Editing an antibody Fv against a bacterial DnaD domain protein

The target, DnaD domain protein: MSHIFKYISNNLEMIQSPIKVQQLEYILNDFKDNKLDIVTVATDYCKENNKGINYLIKVLENWNKEGVDTKDK

The starting Fv, numbered sequentially along each chain: VH: EVQLVESGPSLVKPSQTLSLTCSVTGDSITNNAWNWIRKFPGNKLEFMGYIFKDGSTFYKPSLKSRISITRDTSKNQYFLQLNSVTAEDTATYYCARIDVTSLKLLNSFDYWGQGTSVTVSS VL: DIQMTQTTSSLSASLGDGITISCRASQDIYNLLNWYQQKPDGTVKLLIYYASNLHSGVPSRFSGSGSGTDYSLTISNLEQEDIATYFCQQGFDDPATFGGGTKLEIK

A model of the two together, with the target as the first chain:
Amino acid sequence: MSHIFKYISNNLEMIQSPIKVQQLEYILNDFKDNKLDIVTVATDYCKENNKGINYLIKVLENWNKEGVDTKDK
Amino acid sequence: EVQLVESGPSLVKPSQTLSLTCSVTGDSITNNAWNWIRKFPGNKLEFMGYIFKDGSTFYKPSLKSRISITRDTSKNQYFLQLNSVTAEDTATYYCARIDVTSLKLLNSFDYWGQGTSVTVSS
Amino acid sequence: DIQMTQTTSSLSASLGDGITISCRASQDIYNLLNWYQQKPDGTVKLLIYYASNLHSGVPSRFSGSGSGTDYSLTISNLEQEDIATYFCQQGFDDPATFGGGTKLEIK
């Protein structure tokens, strides 16, 4: 979990809201063995499109609902 | 069953510090997130900030230089301090809870106090 | 900051009627839209969260709908206790922001 948040802060933005941290933890707990791969792809996507943490949360939430893994994406 | 009650002075002079208390029953302030929201004359609501279950805080950026939110876990109370007030800080001040145990609820204010009216005037 | 607009500042309706209150966001908020009721005595209650979910203890005559930038609160079969001001609030981007409120009066 800490490596994931470090990647987000280094590549996107520092998360200043504890509630946003809690929201991300809930979403990420549904991704079992592929958390870092999914977060890396989603964070890079947000960075490339000039989107922030709120959009990252939405992307991860949608991917979780769709059962997305990092293969083929 | 969760209740929040605001208390503090109803009149504060300009340049002074506004200090308010929220007394909480039905939940521990070491759970969830505990907020201050104010309503200006004309019905405009403004989120001000919160103290999180672990004691960390988040403040609206425009208020960050003047605001402090603290707590006393032994009394189950949390506090607002707003420094250097002006007439523009005249408002009704509310405390409110965010339930952070549910993904769908952690962006809403599920319980509010009844509010306390504060006038900033000479 | 995301601007939340409730263009109707007051409404008047009869007991038993249905009414709809509108709320518009300045950008997509992805259904992170909540509705609150503030009664004349000052008490505030959460009615609807995440656009359409009823909060615990809220009568089923309240419902929420919408998506994108446009959201609505519907109150059917109006009762005297529904005299209040209704606020929308977005929870998508910090800081949380509120609509200007819609005051409901029963004639």
């Amino acid at each position: 979990m800490s490596h994931i948040f470090k990647y987000i802060s280094n590549n996107l933005e520092m998360i200043q809201s504890p509630i946003k941290v809690q929201q991300l933890e809930y979403i990420l707990n549904d991704f079992k063995d592929n958390k870092l791969d999914i977060v890396t792809v989603a964070t890079d996507y947000c960075k490339e499109n000039n989107k922030g943490i709120n959009y990252l949360i939405k992307v991860l939430e949608n991917w979780n609902k769709e059962g997305v893994d990092t293969k083929d994406k | 069953e969760v209740q929040l009650v605001e208390s503090g002075p109803s009149l504060v002079k300009p340049s002074q510090t506004l200090s308010l208390t929220c007394s909480v029953t039905g939940d521990s302030i070491t759970n969830n997130a505990w907020n201050w929201i104010r309503k200006f004359p004309g019905n405009k609501l403004e989120f001000m900030g919160y103290i999180f279950k672990d004691g960390s805080t988040f403040y609206k950026p425009s208020l960050k230089s003047r605001i402090s939110i603290t707590r006393d876990t032994s009394k189950n109370q949390y506090f607002l301090q707003l420094n250097s007030v002006t007439a523009e800080d005249t408002a009704t001040y509310y405390c409110a809870r965010i339930d952070v145990t549910s993904l769908k609820l952690l962006n809403s204010f599920d319980y509010w106090g009844q509010g306390t009216s504060v006038t900033v005037s000479s | 900051d995301i601007q939340m607009t409730q263009t109707t500042s007051s409404l008047s309706a009869s007991l038993g009627d249905g009414i709809t209150i509108s709320c518009r966001a300045s950008q997509d908020i992805y259904n992170l839209l909540n509705w609150y009721q503030q009664k004349p005595d000052g008490t505030v209650k959460l009615l609807i969260y995440y656009a359409s979910n009823l909060h615990s203890g809220v009568p089923s005559r309240f419902s929420g709908s919408g998506s994108g930038t446009d959201y609505s609160l519907t109150i059917s079969n109006l009762e005297q206790e529904d005299i209040a001001t209704y606020f929308c609030q977005q929870g998508f981007d910090d800081p949380a922001t509120f609509g200007g409120g819609t005051k409901l009066e029963i004639k």

Nothing here was tested in the lab; all structures and effects on binding are computed predictions.

After VH F52->T and VL F92->Q, the Fv is predicted to hold the target more loosely than the starting design, our initial incumbent. VH F52, in CDR-H2, packs against target P18 and I19. VL F92, in CDR-L3, rests on target N54 and hydrogen-bonds through its backbone to K20 and N54. Trading two rings for polar side chains plausibly costs packing, but the mutant has no reliable pose, and neither edit can be blamed alone.

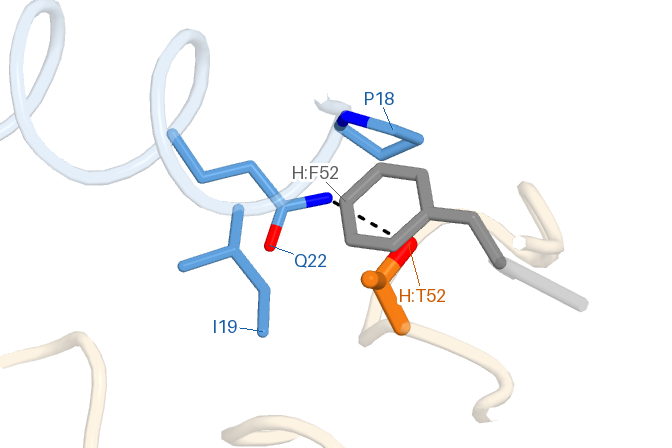
VH F52->T beside target P18, I19 and Q22, with the old side chain gray, the new one orange and target residues blue. Throughout, dashed lines are the polar contacts of just the one model drawn; the text goes by what most predictions agree on, which may be fewer bonds.

The model says that VH L106->F with VL D94->Y weakens the interface. In the incumbent, VH L106 of CDR-H3 lies against target I19, Q23 and Y26, while VL D94 of CDR-L3 only grazes target S17, K20 and N54. Either new ring might crowd its surroundings, though the mutant's placement is too uncertain to tell.

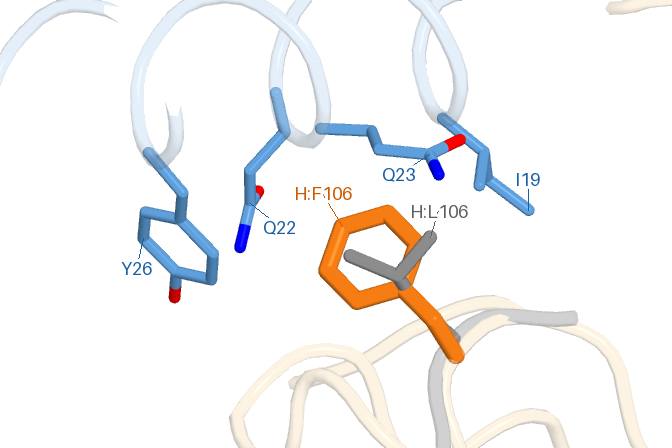
VH L106->F with target I19, Q22, Q23 and Y26.

With VH T57->S and VL D94->F, predicted binding drops sharply. VH T57, in CDR-H2, only brushes target Q16 and P18, and no dependable pose emerges to explain the drop. Both mutants with a ring at VL 94 fare poorly, perhaps because an acid suits the neighborhood of target K20 better, but each carries a second edit.

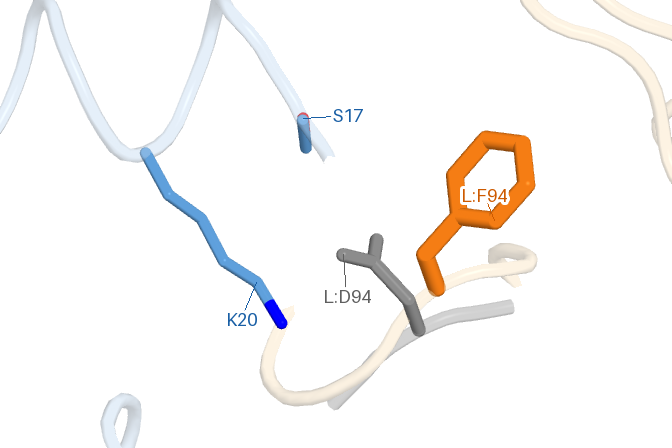
VL D94->F with target S17 and K20.

VL Y30->G likely makes a better binder than the incumbent. The CDR-L1 tyrosine packs against target Y55 and K58, whereas glycine keeps no steady contact. Nearby, however, VL D28 gains a salt bridge to target K58. Removing the ring may let that lysine reach an acidic partner, so an existing contact is not always worth keeping. This mutant becomes the incumbent.

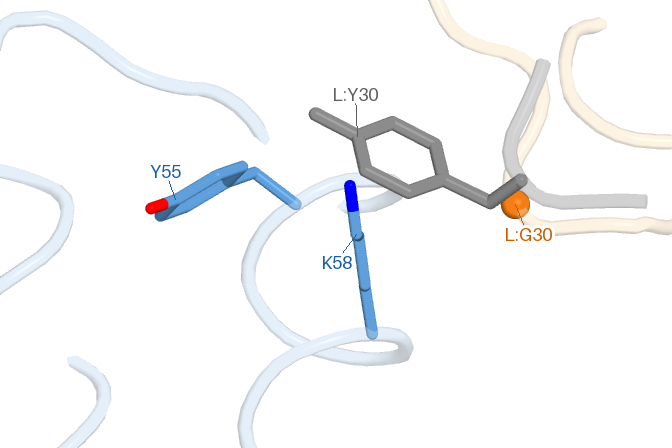
VL Y30->G with target Y55 and K58.

After VH Y50->I, the Fv is expected to grip far more loosely than the incumbent. This CDR-H2 tyrosine hydrogen-bonds to target S17 and the backbone of I19 while packing against P18 and I19. Isoleucine offers neither the hydroxyl nor the flat ring, which probably explains the loss, although the mutant cannot be placed with confidence. Tyrosine stays.

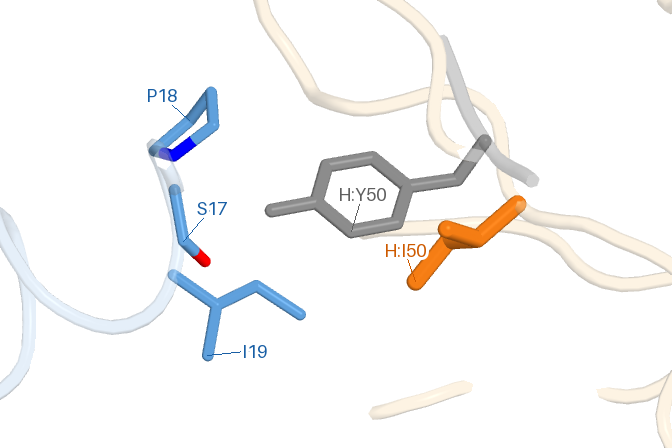
VH Y50->I with target S17, P18 and I19.

According to the model, VH V100->R greatly weakens the interface. The CDR-H3 valine sits against target I19, and its backbone hydrogen-bonds to target Y26. A long, charged arginine seems a poor substitute beside a hydrophobic side chain, though there is no trustworthy pose to confirm this. The edit is dropped.

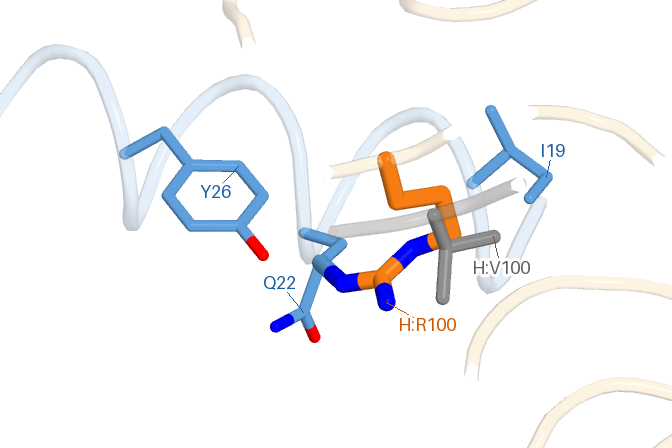
VH V100->R with target I19, Q22 and Y26.

For VL L32->D, predicted binding goes up. The CDR-L1 leucine hardly reaches target Q23, but aspartate forms a salt bridge with target K58, replacing the one from VL D28. That lysine also gains a hydrogen bond to the VL G30 backbone and packing from VL F92. The likely benefit is a better-seated lysine, held at both its charged tip and its hydrocarbon stem. The new incumbent carries VL G30 and D32.

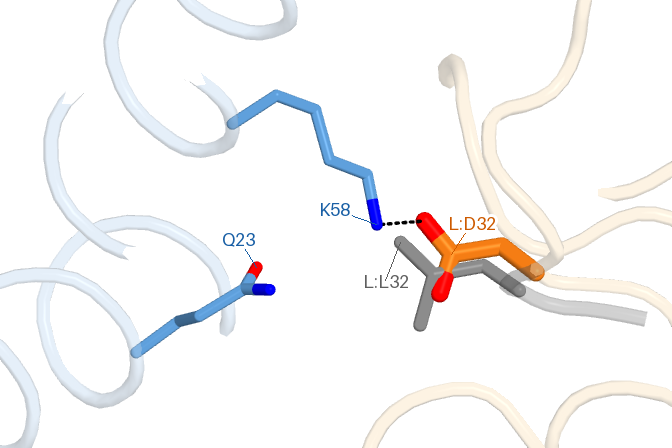
VL L32->D with target Q23 and K58.

VH V100->I together with VH T101->Y likely gives a poorer binder than the incumbent. Isoleucine keeps the packing on target I19 and adds Q22, and its backbone hydrogen bond moves from target Y26 to Q22. Position 101, formerly just skimming target Y26, now bonds to it through the backbone. These contacts do not explain the decline or show which edit causes it. Neither is kept.

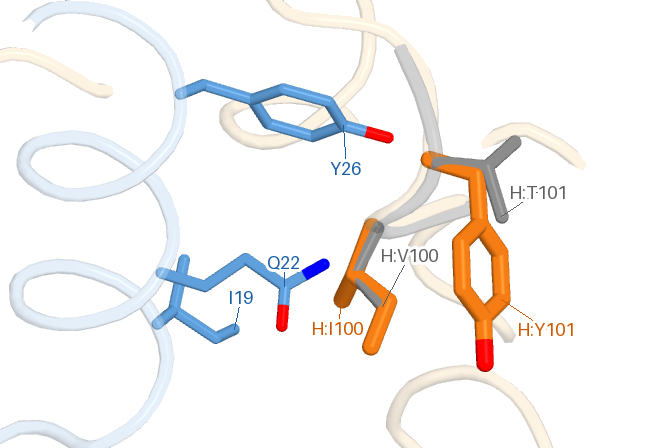
VH V100->I and VH T101->Y with target I19, Q22 and Y26.

After VH L103->P, the modelled hold is about as tight as the incumbent's. In CDR-H3, leucine's packing on target Q23 and I27 gives way to proline's on target Y26, and VL Y50 picks up a hydrogen bond to target K58. Gains and losses appear to cancel, so the incumbent stands.

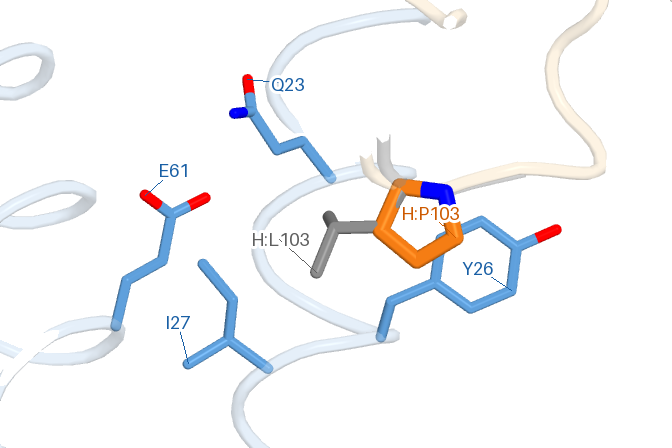
VH L103->P with target Q23, Y26, I27 and E61.

The model finds that VH K104->N leaves the interface intact. Although this position is in CDR-H3, neither lysine nor asparagine makes lasting contact with the target, which is probably why removing the charge matters little. Lysine is retained.

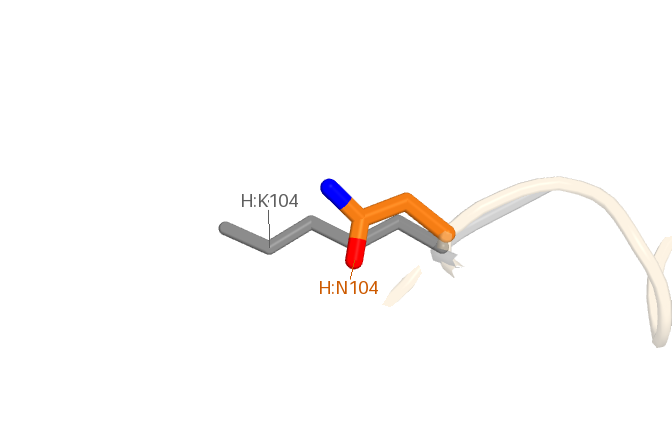
VH K104->N, with no target residue near enough to draw.

With VH L106->F, this time alone, predicted binding goes down. Leucine touches target I19, Q23 and Y26; phenylalanine keeps only Q23 and adds Q22. VH V100 also shifts from target I19 to Q22, and VH L103 loses target Q23. The bulkier ring seems to unsettle the loop's packing, and a new hydrogen bond from VL Y50 to target K58 does not compensate. Leucine stays.

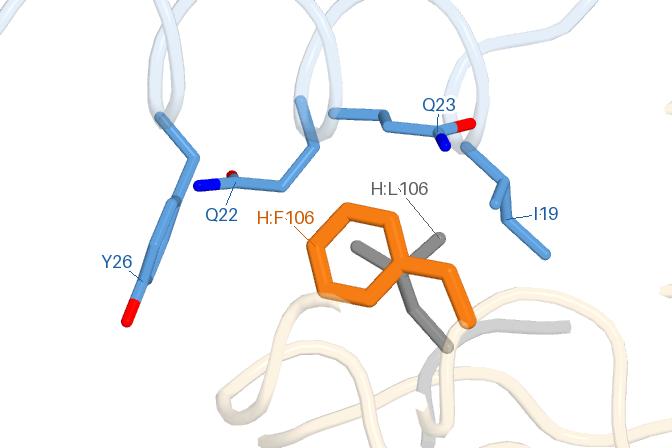
VH L106->F with target I19, Q22, Q23 and Y26.

VH T57->N is likely on par with the incumbent. Threonine and asparagine both make only glancing contact with target P18, so this edge position seems to offer either small polar residue little to do. The edit is not adopted.

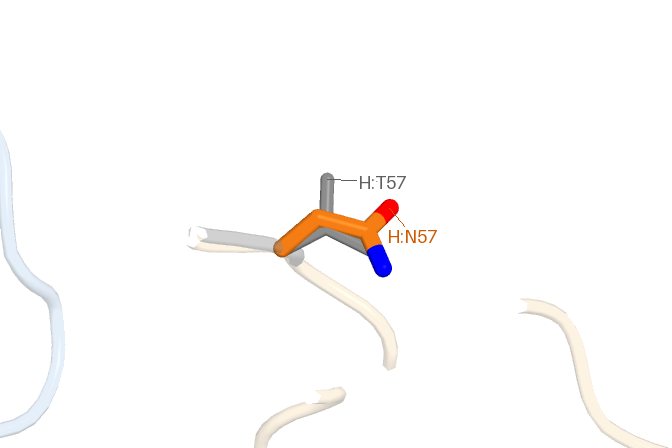
VH T57->N, with no target residue close enough to show.

After VH L103->Y and VL Y50->R, the Fv is predicted to hold on more tightly than the incumbent. The new tyrosine keeps leucine's packing on target Q23 and I27, extends it to Y26 and E61, and hydrogen-bonds to Q23 and E61. In CDR-L2, VL Y50 only skirts target K58 and E61, whereas arginine forms a salt bridge with E61.

There are apparent costs: the arginine lies near the like charge of target K58, and VH L106 loses target I19. Engaging target E61 from both chains plausibly outweighs these, but the credit belongs to the pair. Both edits join the incumbent.

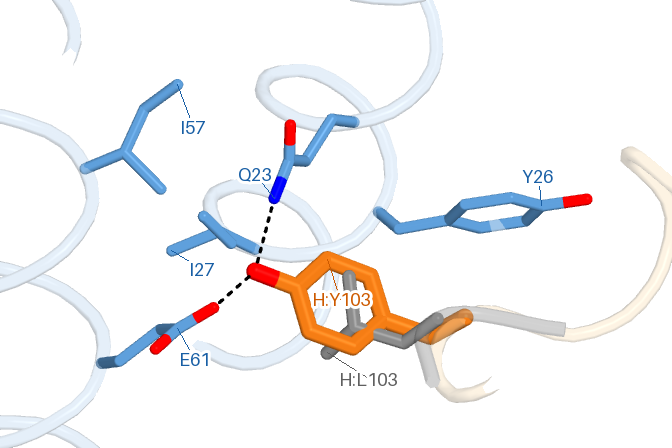
VH L103->Y with target Q23, Y26, I27, I57 and E61.

In the model, VL S52->N neither strengthens nor weakens the interface. This CDR-L2 position has no stable target contact as serine or asparagine, consistent with its lying outside the binding surface. Serine remains.

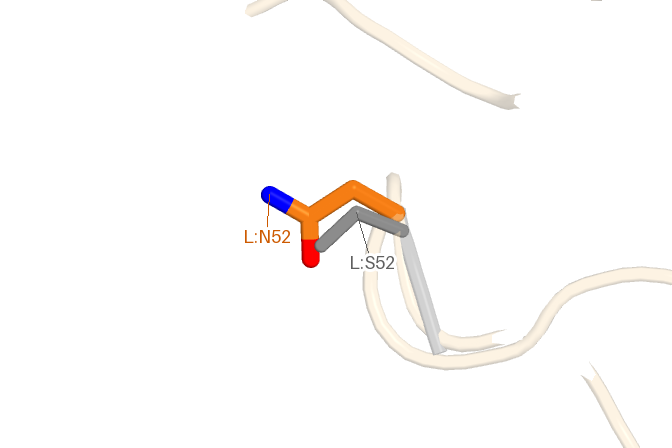
VL S52->N, with no target residue in drawing range.

When VH K104->N is tried on the updated incumbent, predicted binding stays put. Again neither side chain engages the target. VH L106 regains its contact with target I19, but that brings no clear benefit, and the edit is left out.

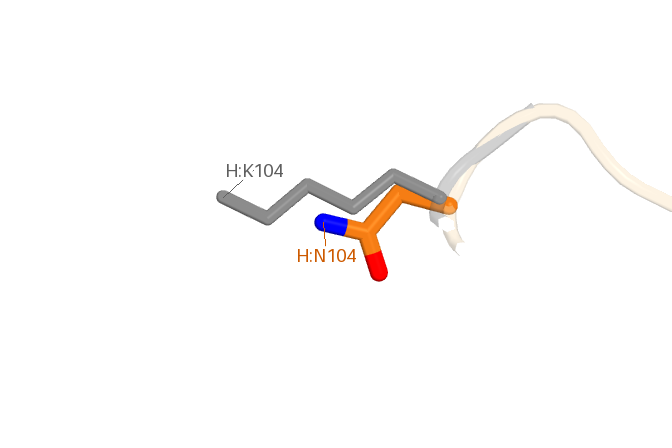
VH K104->N, without any target residue close enough to appear.

VH T57->P with VH V100->R likely yields a poorer binder than the incumbent. Proline loses threonine's faint touch on target P18. Arginine packs on target Q22 instead of I19 and makes backbone hydrogen bonds to Q22 and Y26. VH K53 loses its hydrogen bond to target Q22, while VH N107 gains one to Q23. Arginine is the likelier culprit, given its earlier result alone, though proline may contribute. Both are discarded.

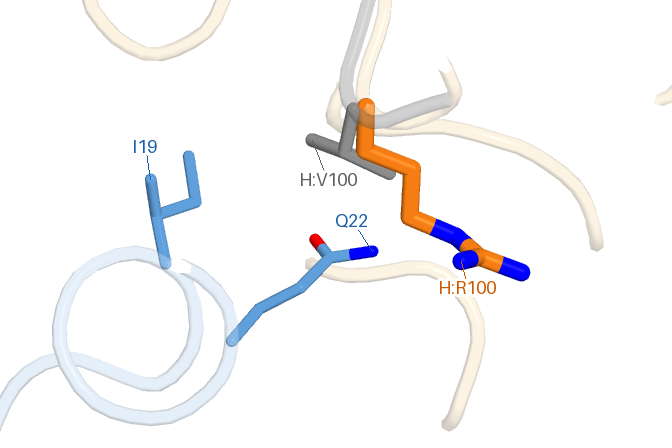
VH V100->R with target I19 and Q22.

After VL F92->D, the computed grip is looser than the incumbent's. Aspartate keeps the backbone bond to target K20, hydrogen-bonds to N54 and forms a salt bridge with K58, but gives up the ring's packing on N54 and K58. The hydrogen bonds from VL G30 to target K58 and VH Y103 to target Q23 disappear, while VH N107 gains one to Q23. With VL D32 already paired to the lysine, another acid is probably worth less than the ring.

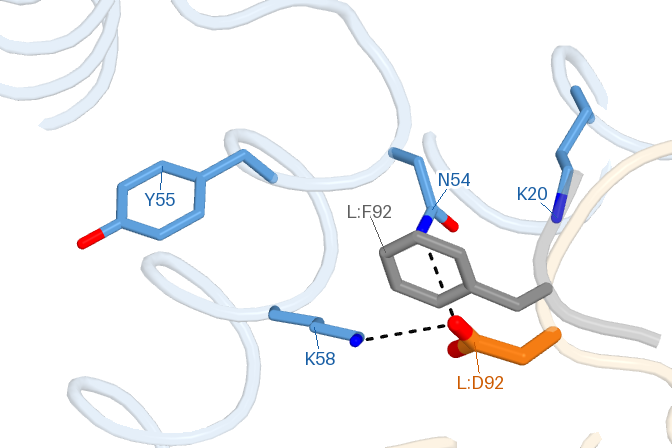
VL F92->D with target K20, N54, Y55 and K58.

The best design overall therefore carries VL Y30->G, VL L32->D, VL Y50->R and VH L103->Y. It is predicted to bind far better than the start, with moderate confidence in its modelled interface.

Its sequence is: VH: EVQLVESGPSLVKPSQTLSLTCSVTGDSITNNAWNWIRKFPGNKLEFMGYIFKDGSTFYKPSLKSRISITRDTSKNQYFLQLNSVTAEDTATYYCARIDVTSYKLLNSFDYWGQGTSVTVSS VL: DIQMTQTTSSLSASLGDGITISCRASQDIGNDLNWYQQKPDGTVKLLIYRASNLHSGVPSRFSGSGSGTDYSLTISNLEQEDIATYFCQQGFDDPATFGGGTKLEIK

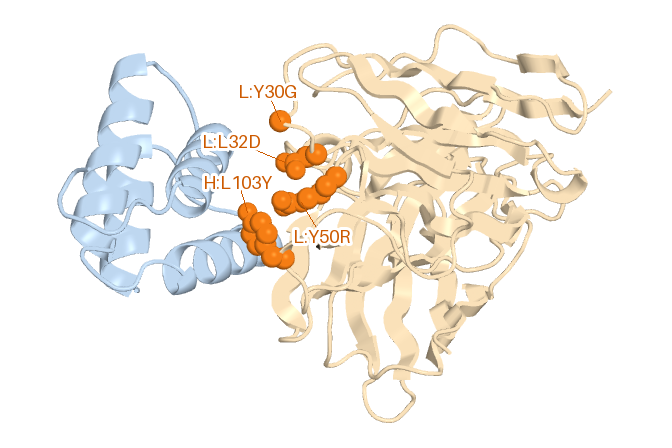
The whole final complex, with the target pale blue, the Fv pale orange and side chains that differ from the start as orange spheres.

The predictions favor a close-fitting, largely hydrophobic cover for target P18 and I19, supplied by VH A33, Y50, F52, I98 and V100. The ring and hydroxyl of VH Y50 appear especially valuable. At the border, VH F58 rests on target S17 and VH K53 hydrogen-bonds to Q22. Along the helical face containing target Q23, Y26 and I27, they favor leucine at VH 106 and a tyrosine at VH 103 that also reaches target E61.

Around target K58 and E61, they favor well-placed complementary charges: glycine at VL 30 to make room, an acid at VL 32, and arginine at VL 50, which was tried only alongside VH Y103. VL F92 packs on target N54 and K58, and VL D93 hydrogen-bonds to N54.

The predictions argue against isoleucine at VH 50, arginine at VH 100, phenylalanine at VH 106 and an acid at VL 92, and less certainly against rings at VL 94. Asparagine at VH 57, VH 104 or VL 52, where the target is hardly within reach, is expected to change little.